Scientist: The target is a NIPSNAP domain-containing protein from a Chloroflexota bacterium, possibly just one domain of it, and the binder is a nanobody.

Target sequence: MTQATIRAWKETIVIYELRNYWVEPALIEQYLDWANNRALPVIQGEFGGRLVGFWRVDGYDGTIEEDPPNVIWMLAWTDRAERDRVWAEIRASESWVRIREGIPTFHRRPGAVRFLAGIPRSPMQ

Starting nanobody: QVQLVESGGGLVQAGGSLRLSCAASGFTISNYDTWWYRQAPGKEREWVAAINSKGGNTWYADSVKGRFTISRDNAKNTVYLQMNSLKPEDTAVYYCNVNKFDEEDRLIQYWGQGTQVTVSA

This is the structural model for those sequences.
């Protein structure tokens, strides 16, 4: 990989935030309704979070890990600084506080977050 | 030290009642949501009921709705599960769990050690 190619990737790279959740199965429909109708409008609509996708796991092929996540979703950012700033604004907002009132905790264990960068043939760069 | 202790389990005949307690020490239970789970031998853990930290909202699994009631006594730092019209299929170890999100949206939780409930036919 040349230095010019490495610089080009850094200047155009959008980082991806992959979020894996372990939502209590008995609460999954309530969670998805809240996420779709309350949380995502705030994250995406009010604060401009770039939603790549939001998925419930619909099945498996072959051997899977012990206790896999059942909800997976992804945001895209220009860099880590943007991601950290926008999440801080969301968490501090009155809209975010309001939509979290009156709901249960949905997660049966801590969620996991990873940051991803595309490789050259990835359609998402 | 943070501790949750379940009590109130035992042997009861079908149609009977039991009241489980989940007593917290080392923290204030009303700052957390509280869940009850149960697990029978050889089966997956089953979520049973929840009470939120604010407002006193409650939620129940379909299998127990109308028979079980979760409640909280803040003065005693204790959450209760009143179990009425018990059936043999309610036989399990019952666990309480407290949970909340911190300022960084990380899930903080503590578990009790469980109390056995046995419902005979």
């Amino acid at each position: 990989m040349t230095q010019a190619t490495i610089r080009a990737w850094k200047e155009t790279i959008v980082i991806y935030e992959l979020r894996n959740y372990w939502v209590e199965p008995a609460l999954i429909e309530q969670y998805l309704d809240w996420a779709n109708n309350r949380a995502l409008p705030v994250i995406q609509g009010e604060f401009g979070g770039r939603l790549v996708g939001f998925w419930r796991v619909d099945g498996y092929d072959g051997t899977i890990e012990e206790d896999p996540p059942n909800v997976i979703w992804m945001l895209a950012w220009t860099d880590r600084a943007e991601r950290d700033r926008v999440w801080a604004e969301i968490r501090a907002s009155e809209s975010w506080v309001r939509i979290r009132e009156g709901i249960p905790t949905f997660h049966r264990r801590p969620g996991a977050v990873r940051f991803l960068a595309g490789i050259p043939r990835s359609p998402m760069q | 030290q943070v501790q949750l202790v379940e009590s109130g389990g035992g042997l009861v005949q079908a149609g009977g009642s039991l009241r489980l307690s989940c007593a917290a020490s080392g923290f204030t239970i009303s700052n957390y949501d509280t869940w009850w789970y149960r697990q029978a031998p050889g089966k997956e853990r089953e979520w049973v009921a929840a009470i939120n930290s604010k407002g006193g909202n409650t939620w129940y699994a379909d299998s127990v709705k109308g028979r079980f009631t979760i409640s909280r006594d803040n003065a005693k730092n204790t959450v209760y599960l009143q179990m009425n019209s018990l059936k043999p299929e309610d036989t399990a170890v019952y666990y309480c769990n407290v949970n909340k999100f911190d300022e960084e949206d990380r899930l903080i939780q503590y578990w009790g050690q469980g109390t056995q409930v046995t419902v005979s036919a």

Where do they meet?

Colleague: Mostly along the target's loop from Glu101 to Pro110. Its Glu24, Ala26 and Leu27 extend the site, as do Gln30, Arg91 and Arg100 in helices. Numbering is sequential along each chain, without an antibody scheme. All the structures and binding effects here are computed, not measured.

Scientist: The starting nanobody is our working design. Would it bind better or worse after swapping Asn99 to Asp and Glu104 to Met?

Colleague: Much worse, by prediction. In the binder's CDR3, Asn99 hydrogen-bonds to the target's Thr105, while Glu104 only grazes its Arg91. The variant has no reliable pose. Asp cannot donate a hydrogen bond as Asn can, which might matter, but neither swap can be blamed separately.

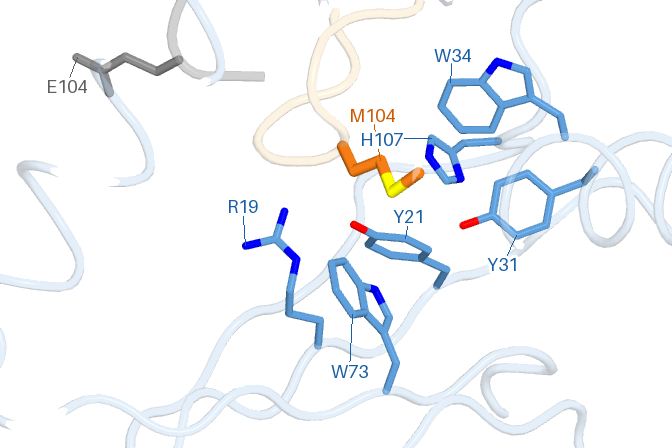
Glu104 to Met, overlaid on the earlier pose with target Arg19, Tyr21, Trp73 and His107, showing the old side chain in gray, the new in orange and the target in blue. Here and below, any dashes link polar atoms that lie close in one sampled model; some don't hold up in repeat predictions, and the text doesn't count them.

Scientist: What is the net effect of Leu107 to Thr, also in CDR3?

Colleague: A large predicted loss in binding. Leu107 rests against the target's His107, Arg109 and Pro110, and with Thr the model finds no convincing complex. A shorter, more polar side chain probably covers that surface poorly.

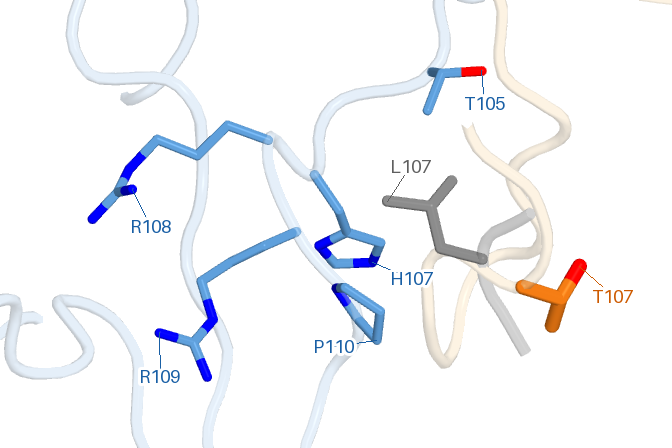
Leu107 to Thr, overlaid on the earlier pose with target His107, Arg109 and Pro110.

Scientist: Would Trp59 to Thr be a step backward?

Colleague: Yes, predicted binding worsens sharply. This CDR2 tryptophan hydrogen-bonds to the target's Gln30 and lies against its Ile103 and Pro104. With Thr, the placement becomes uncertain. Trp offers a broad face and a hydrogen-bond donor together, and Thr is presumably too small to do both jobs.

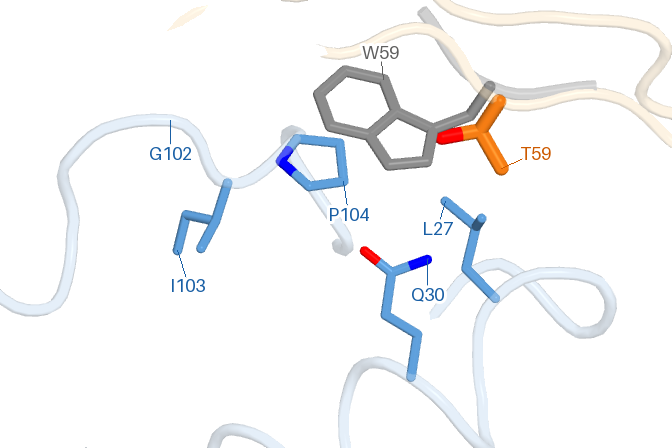
Trp59 to Thr, with target Gln30, Ile103 and Pro104.

Scientist: Is binding better or worse after Phe101 to Lys in CDR3?

Colleague: Neither, it is expected to be similar. Phe101 leans on the target's Thr105 and His107, and Lys keeps the His107 contact. Its long carbon chain may stand in for part of the ring. With nothing gained, Phe stays.

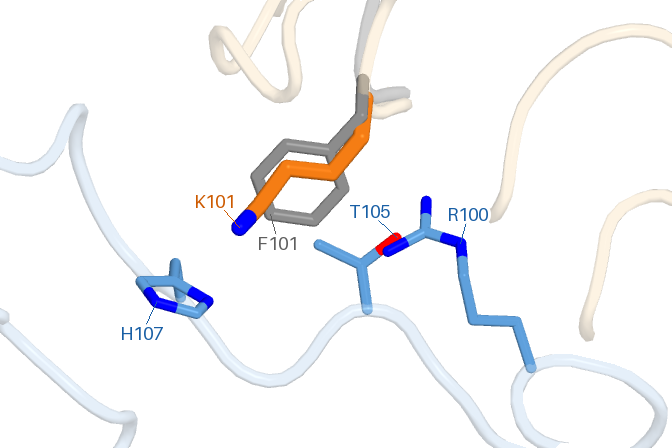
Phe101 to Lys, with target Arg100, Thr105 and His107.

Scientist: What does the binder's Glu103 to Asp do overall?

Colleague: It has no real effect in the predictions. Either acid at this CDR3 position only brushes the target's Arg91, so shortening the side chain seems to disturb little. The working design keeps Glu.

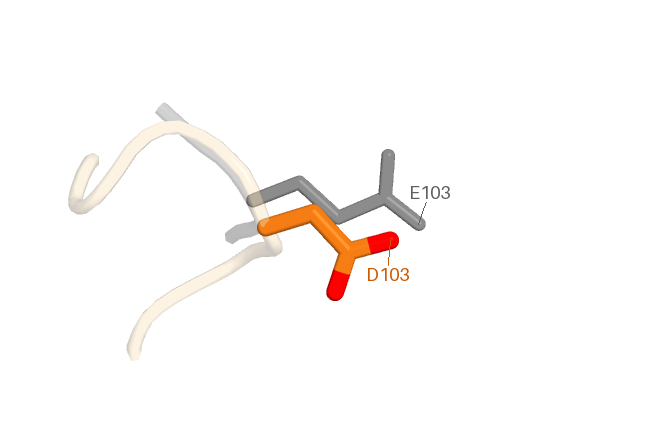
Glu103 to Asp, with no target residue close enough to be drawn.

Scientist: Would a round combining Glu104 to Leu and Leu107 to Phe set the binder back?

Colleague: No, it is a predicted step forward, and both swaps enter the working design. Leu104 gives up the faint Arg91 contact and has no steady partner. Phe107 keeps the target's His107, Arg109 and Pro110 and adds Arg108. A flat ring suits histidine, proline and the carbon stems of arginines, though this round cannot divide the credit.

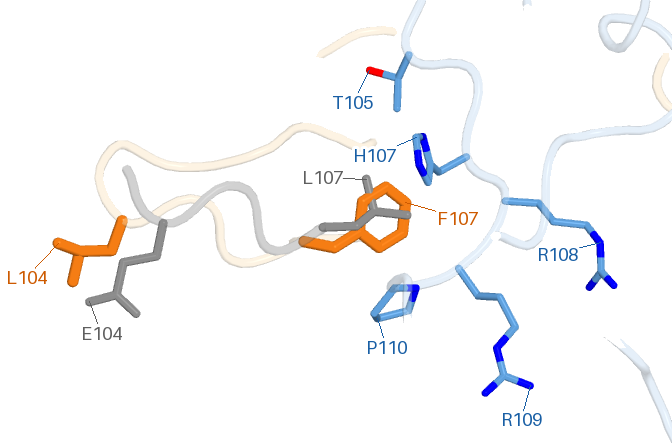
Leu107 to Phe and Glu104 to Leu, with target His107, Arg108, Arg109 and Pro110.

Scientist: Would the working design bind better or worse after swapping Gly55 to Val in CDR2?

Colleague: Better, the model suggests, so Val is carried forward. Gly55 has no lasting contact, whereas Val lightly touches the target's Gly102. Nearby, the binder's Asn52 gains a hydrogen bond to the backbone of target Ile103. Val is less flexible than Gly, so it may help by settling CDR2 against the target loop.

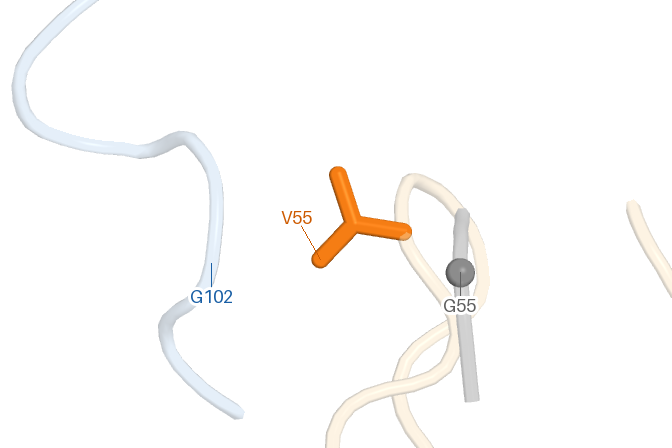
Gly55 to Val, with target Gly102.

Scientist: And the net result of Asn57 to Ile, in the same loop?

Colleague: A heavy loss in computed binding. In the working design, Asn57 hydrogen-bonds to the backbone of the target's Gly102. The Ile side chain cannot do that, and no dependable pose emerges. That exposed backbone apparently needs a polar partner.

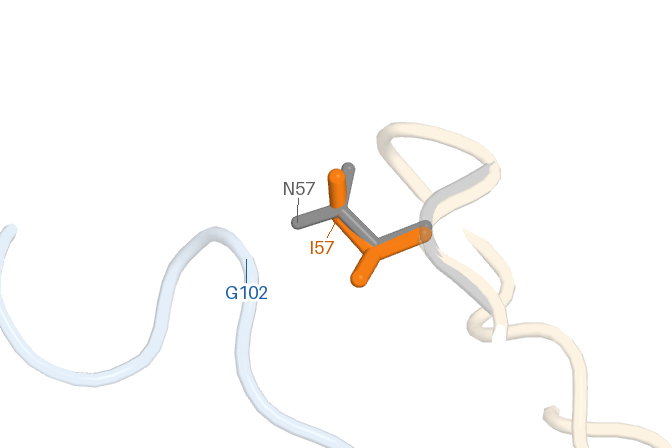
Asn57 to Ile, overlaid on the earlier pose with target Gly102.

Scientist: Would Trp59 to Glu be a step backward?

Colleague: Yes, a big one in the predictions. Here Trp59 covers the target's Gly102, Ile103 and Pro104 while bonding to Gln30, and the Glu variant cannot be placed with confidence. Glu could in principle bond to glutamine but, like Thr, lacks the wide nonpolar face this patch seems to favor.

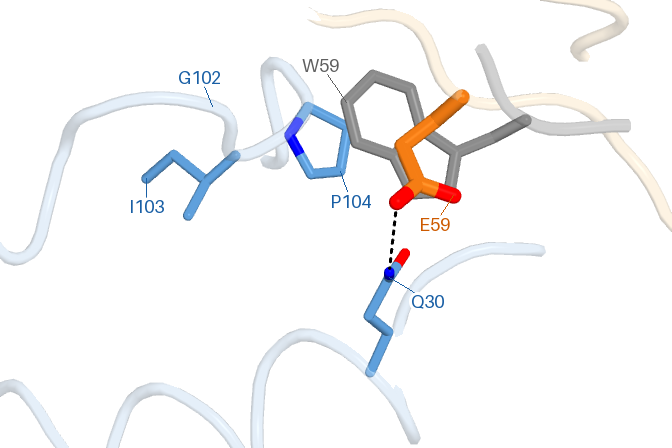
Trp59 to Glu, with target Gln30, Gly102, Ile103 and Pro104.

Scientist: Would the nanobody bind better or worse with Asn52 to Glu in CDR2?

Colleague: Better, as modelled, and Glu joins the working design. It trades the hydrogen bond to the target's Ile103 backbone for packing against Gly102 and Ile103. The binder's Trp35 picks up target Leu27 and His107, and its Phe101 picks up Thr105. Meanwhile Trp35 loses Thr105, and the binder's Asp33 keeps only its bond to that residue's backbone. The loop may sit more comfortably, but these mixed changes give no clear cause.

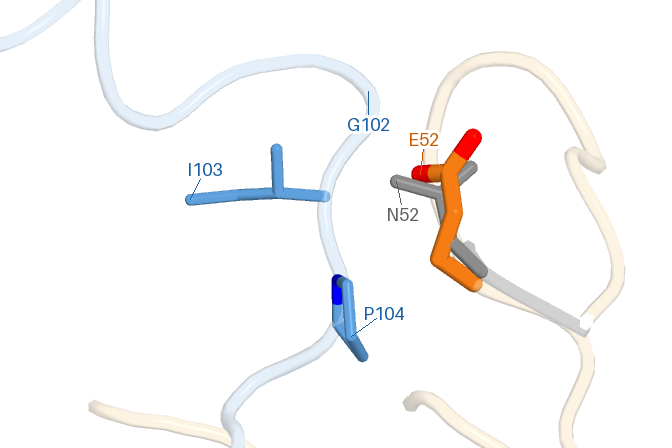
Asn52 to Glu, with target Gly102, Ile103 and Pro104.

Scientist: What is the net effect of Trp35 to Phe in CDR1?

Colleague: A steep drop in predicted binding. Trp35 bridges the two parts of the site, touching the target's Glu24 and Leu27 as well as Phe106, His107 and Arg108. With Phe there is no trustworthy pose. It is still aromatic, but its smaller ring probably cannot span that space.

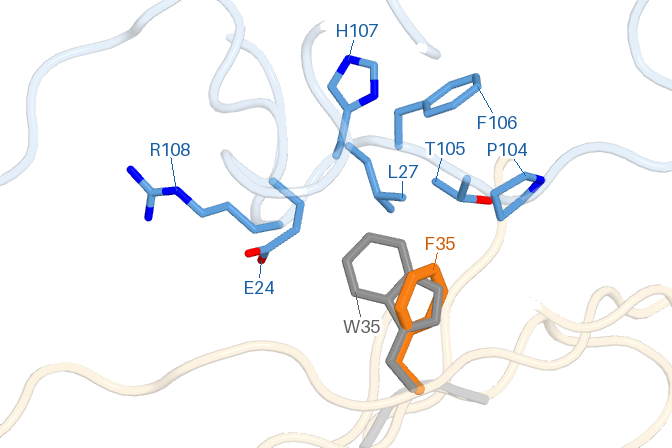
Trp35 to Phe, with target Glu24, Leu27, Phe106, His107 and Arg108.

Scientist: Would pairing Trp35 to Leu with Glu52 to Tyr lose ground?

Colleague: Yes, expected binding is far weaker. The pair replaces both the bridging tryptophan and the glutamate lying against target Gly102 and Ile103, and the complex becomes uncertain. Given the Phe result, shrinking Trp35 could be enough, so we cannot judge Tyr52 on its own.

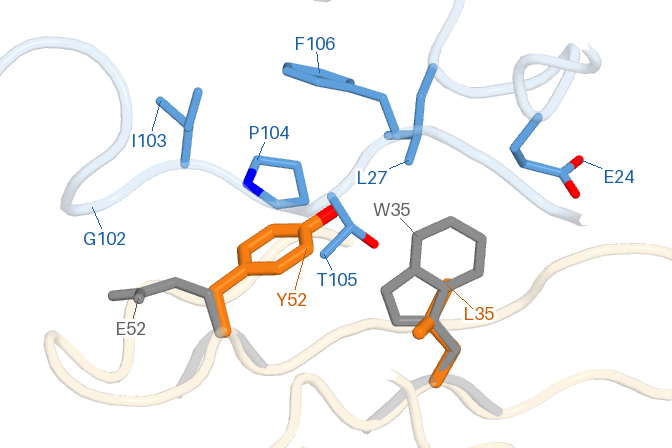
Trp35 to Leu and Glu52 to Tyr, overlaid on the earlier pose with target Glu24, Leu27, Gly102, Ile103 and Phe106.

Scientist: Better or worse after Asp105 to Pro in CDR3?

Colleague: Far worse, the prediction says. The binder's Asp105, which starts out paired with the target's Arg91, now rests against it and forms a salt bridge with Arg100. The Pro variant has no well-defined pose. Pro removes the negative charge that suits those arginines and may also distort CDR3.

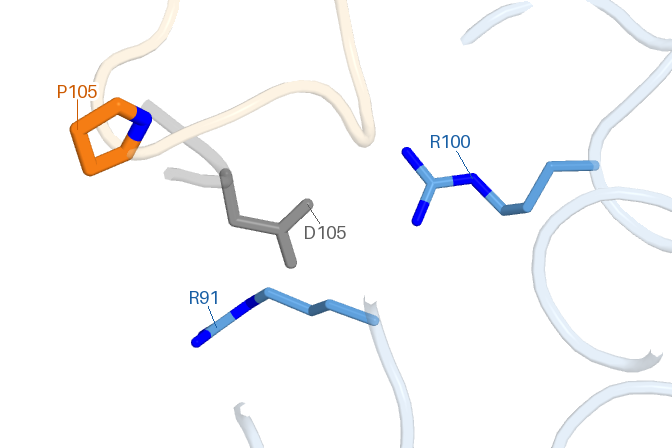
Asp105 to Pro, overlaid on the earlier pose with target Arg91 and Arg100.

Scientist: What is the overall effect of taking Phe107 to Leu, its starting residue?

Colleague: A large net loss in modelled binding. Leu touches the same stretch as Phe, the target's His107 through Pro110, and the binder's Asp33 and Trp35 even regain contacts with target Thr105. But the salt bridge from Asp105 to target Arg100 disappears. This swap isolates the value of Phe in the working design, where its ring may fill the surface better and help position CDR3.

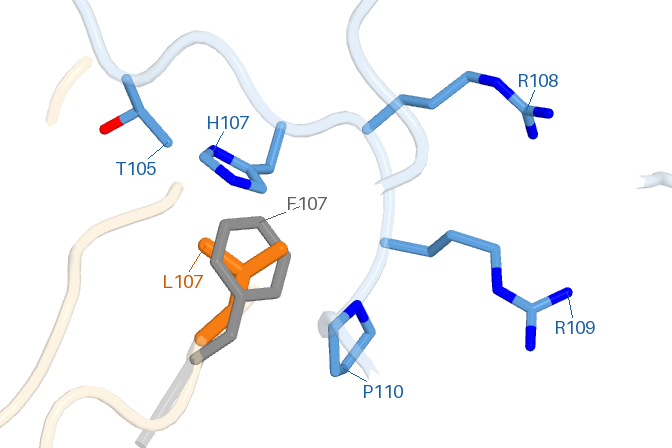
Phe107 to Leu, with target His107, Arg108, Arg109 and Pro110.

Scientist: Would Asp105 to Ile be a step backward?

Colleague: Yes, predicted binding falls a long way. Ile loses the target's Arg91 and Arg100 and finds no stable replacement. Elsewhere, the binder's Trp35 loses target His107, Trp59 its bond to Gln30, and Phe101 its contact with Thr105. Since both Ile and Pro fare badly, the missing charge is a plausible common cause.

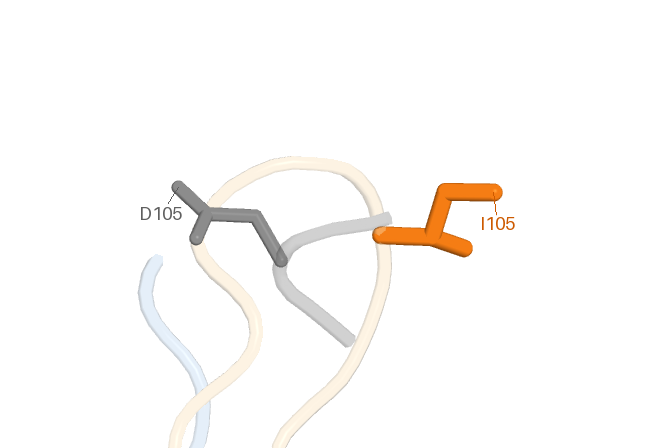
Asp105 to Ile, with the old binder overlaid on the new pose and no target residue close enough to be drawn.

Scientist: Does the binder do better or worse with Phe101 to Val?

Colleague: Worse, according to the model, so Phe stays. Phe presses on the target's Thr105 and His107, but Val only skims Arg100 and Thr105. The binder's Asp33 and Phe107 gain contacts with Thr105, while Asp105 loses its salt bridge to Arg100. Given the earlier Lys result, reaching His107 may matter more than being aromatic.

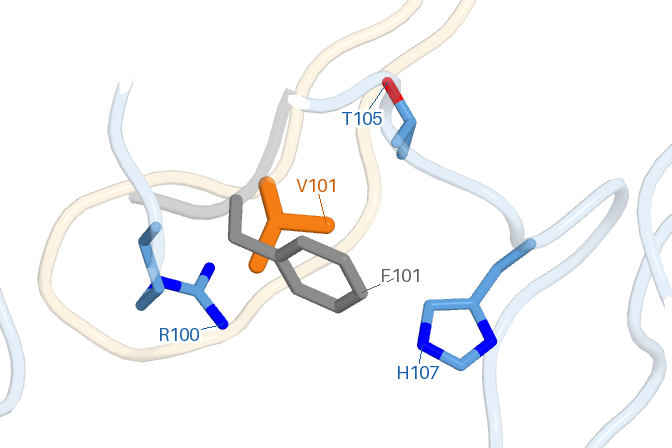
Phe101 to Val, with target Arg100, Thr105 and His107.

Scientist: Which design comes out best overall?

Colleague: The one carrying Asn52 to Glu, Gly55 to Val, Glu104 to Leu and Leu107 to Phe. It is predicted to bind far better than the start, with a confidently modelled interface.

Final sequence: QVQLVESGGGLVQAGGSLRLSCAASGFTISNYDTWWYRQAPGKEREWVAAIESKVGNTWYADSVKGRFTISRDNAKNTVYLQMNSLKPEDTAVYYCNVNKFDELDRFIQYWGQGTQVTVSA

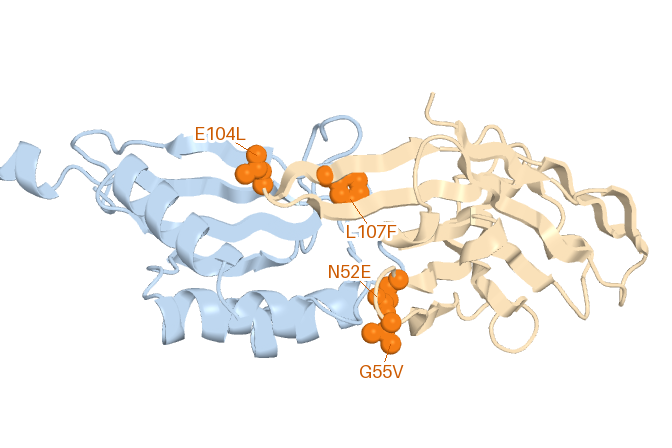
The whole final complex, with the target pale blue, the binder pale orange and side chains that differ from the start as orange spheres.

Scientist: So what does this target want from a binder?

Colleague: The predictions favor large aromatic side chains along its loop: the binder's Trp35 bridging to target Glu24 and Leu27, Trp59 over Ile103 and Pro104, and Phe107 against His107 through Pro110. Binder position 101 seems to need enough length to reach target His107. Beside target Gly102, Glu52 and Val55 are preferred to the starting residues.

Among the binder's polar residues, they favor Asp105 facing the target's arginines and Asn57 bonding to the Gly102 backbone. Asp33 and Asn99 bond to target Thr105, and framework residues Tyr37 and Trp47 meet Glu24, though none of these is tested alone. The changes to avoid are shrinking the aromatics at 35, 59 and 107, putting a short side chain at 101, and making 57 or 105 nonpolar.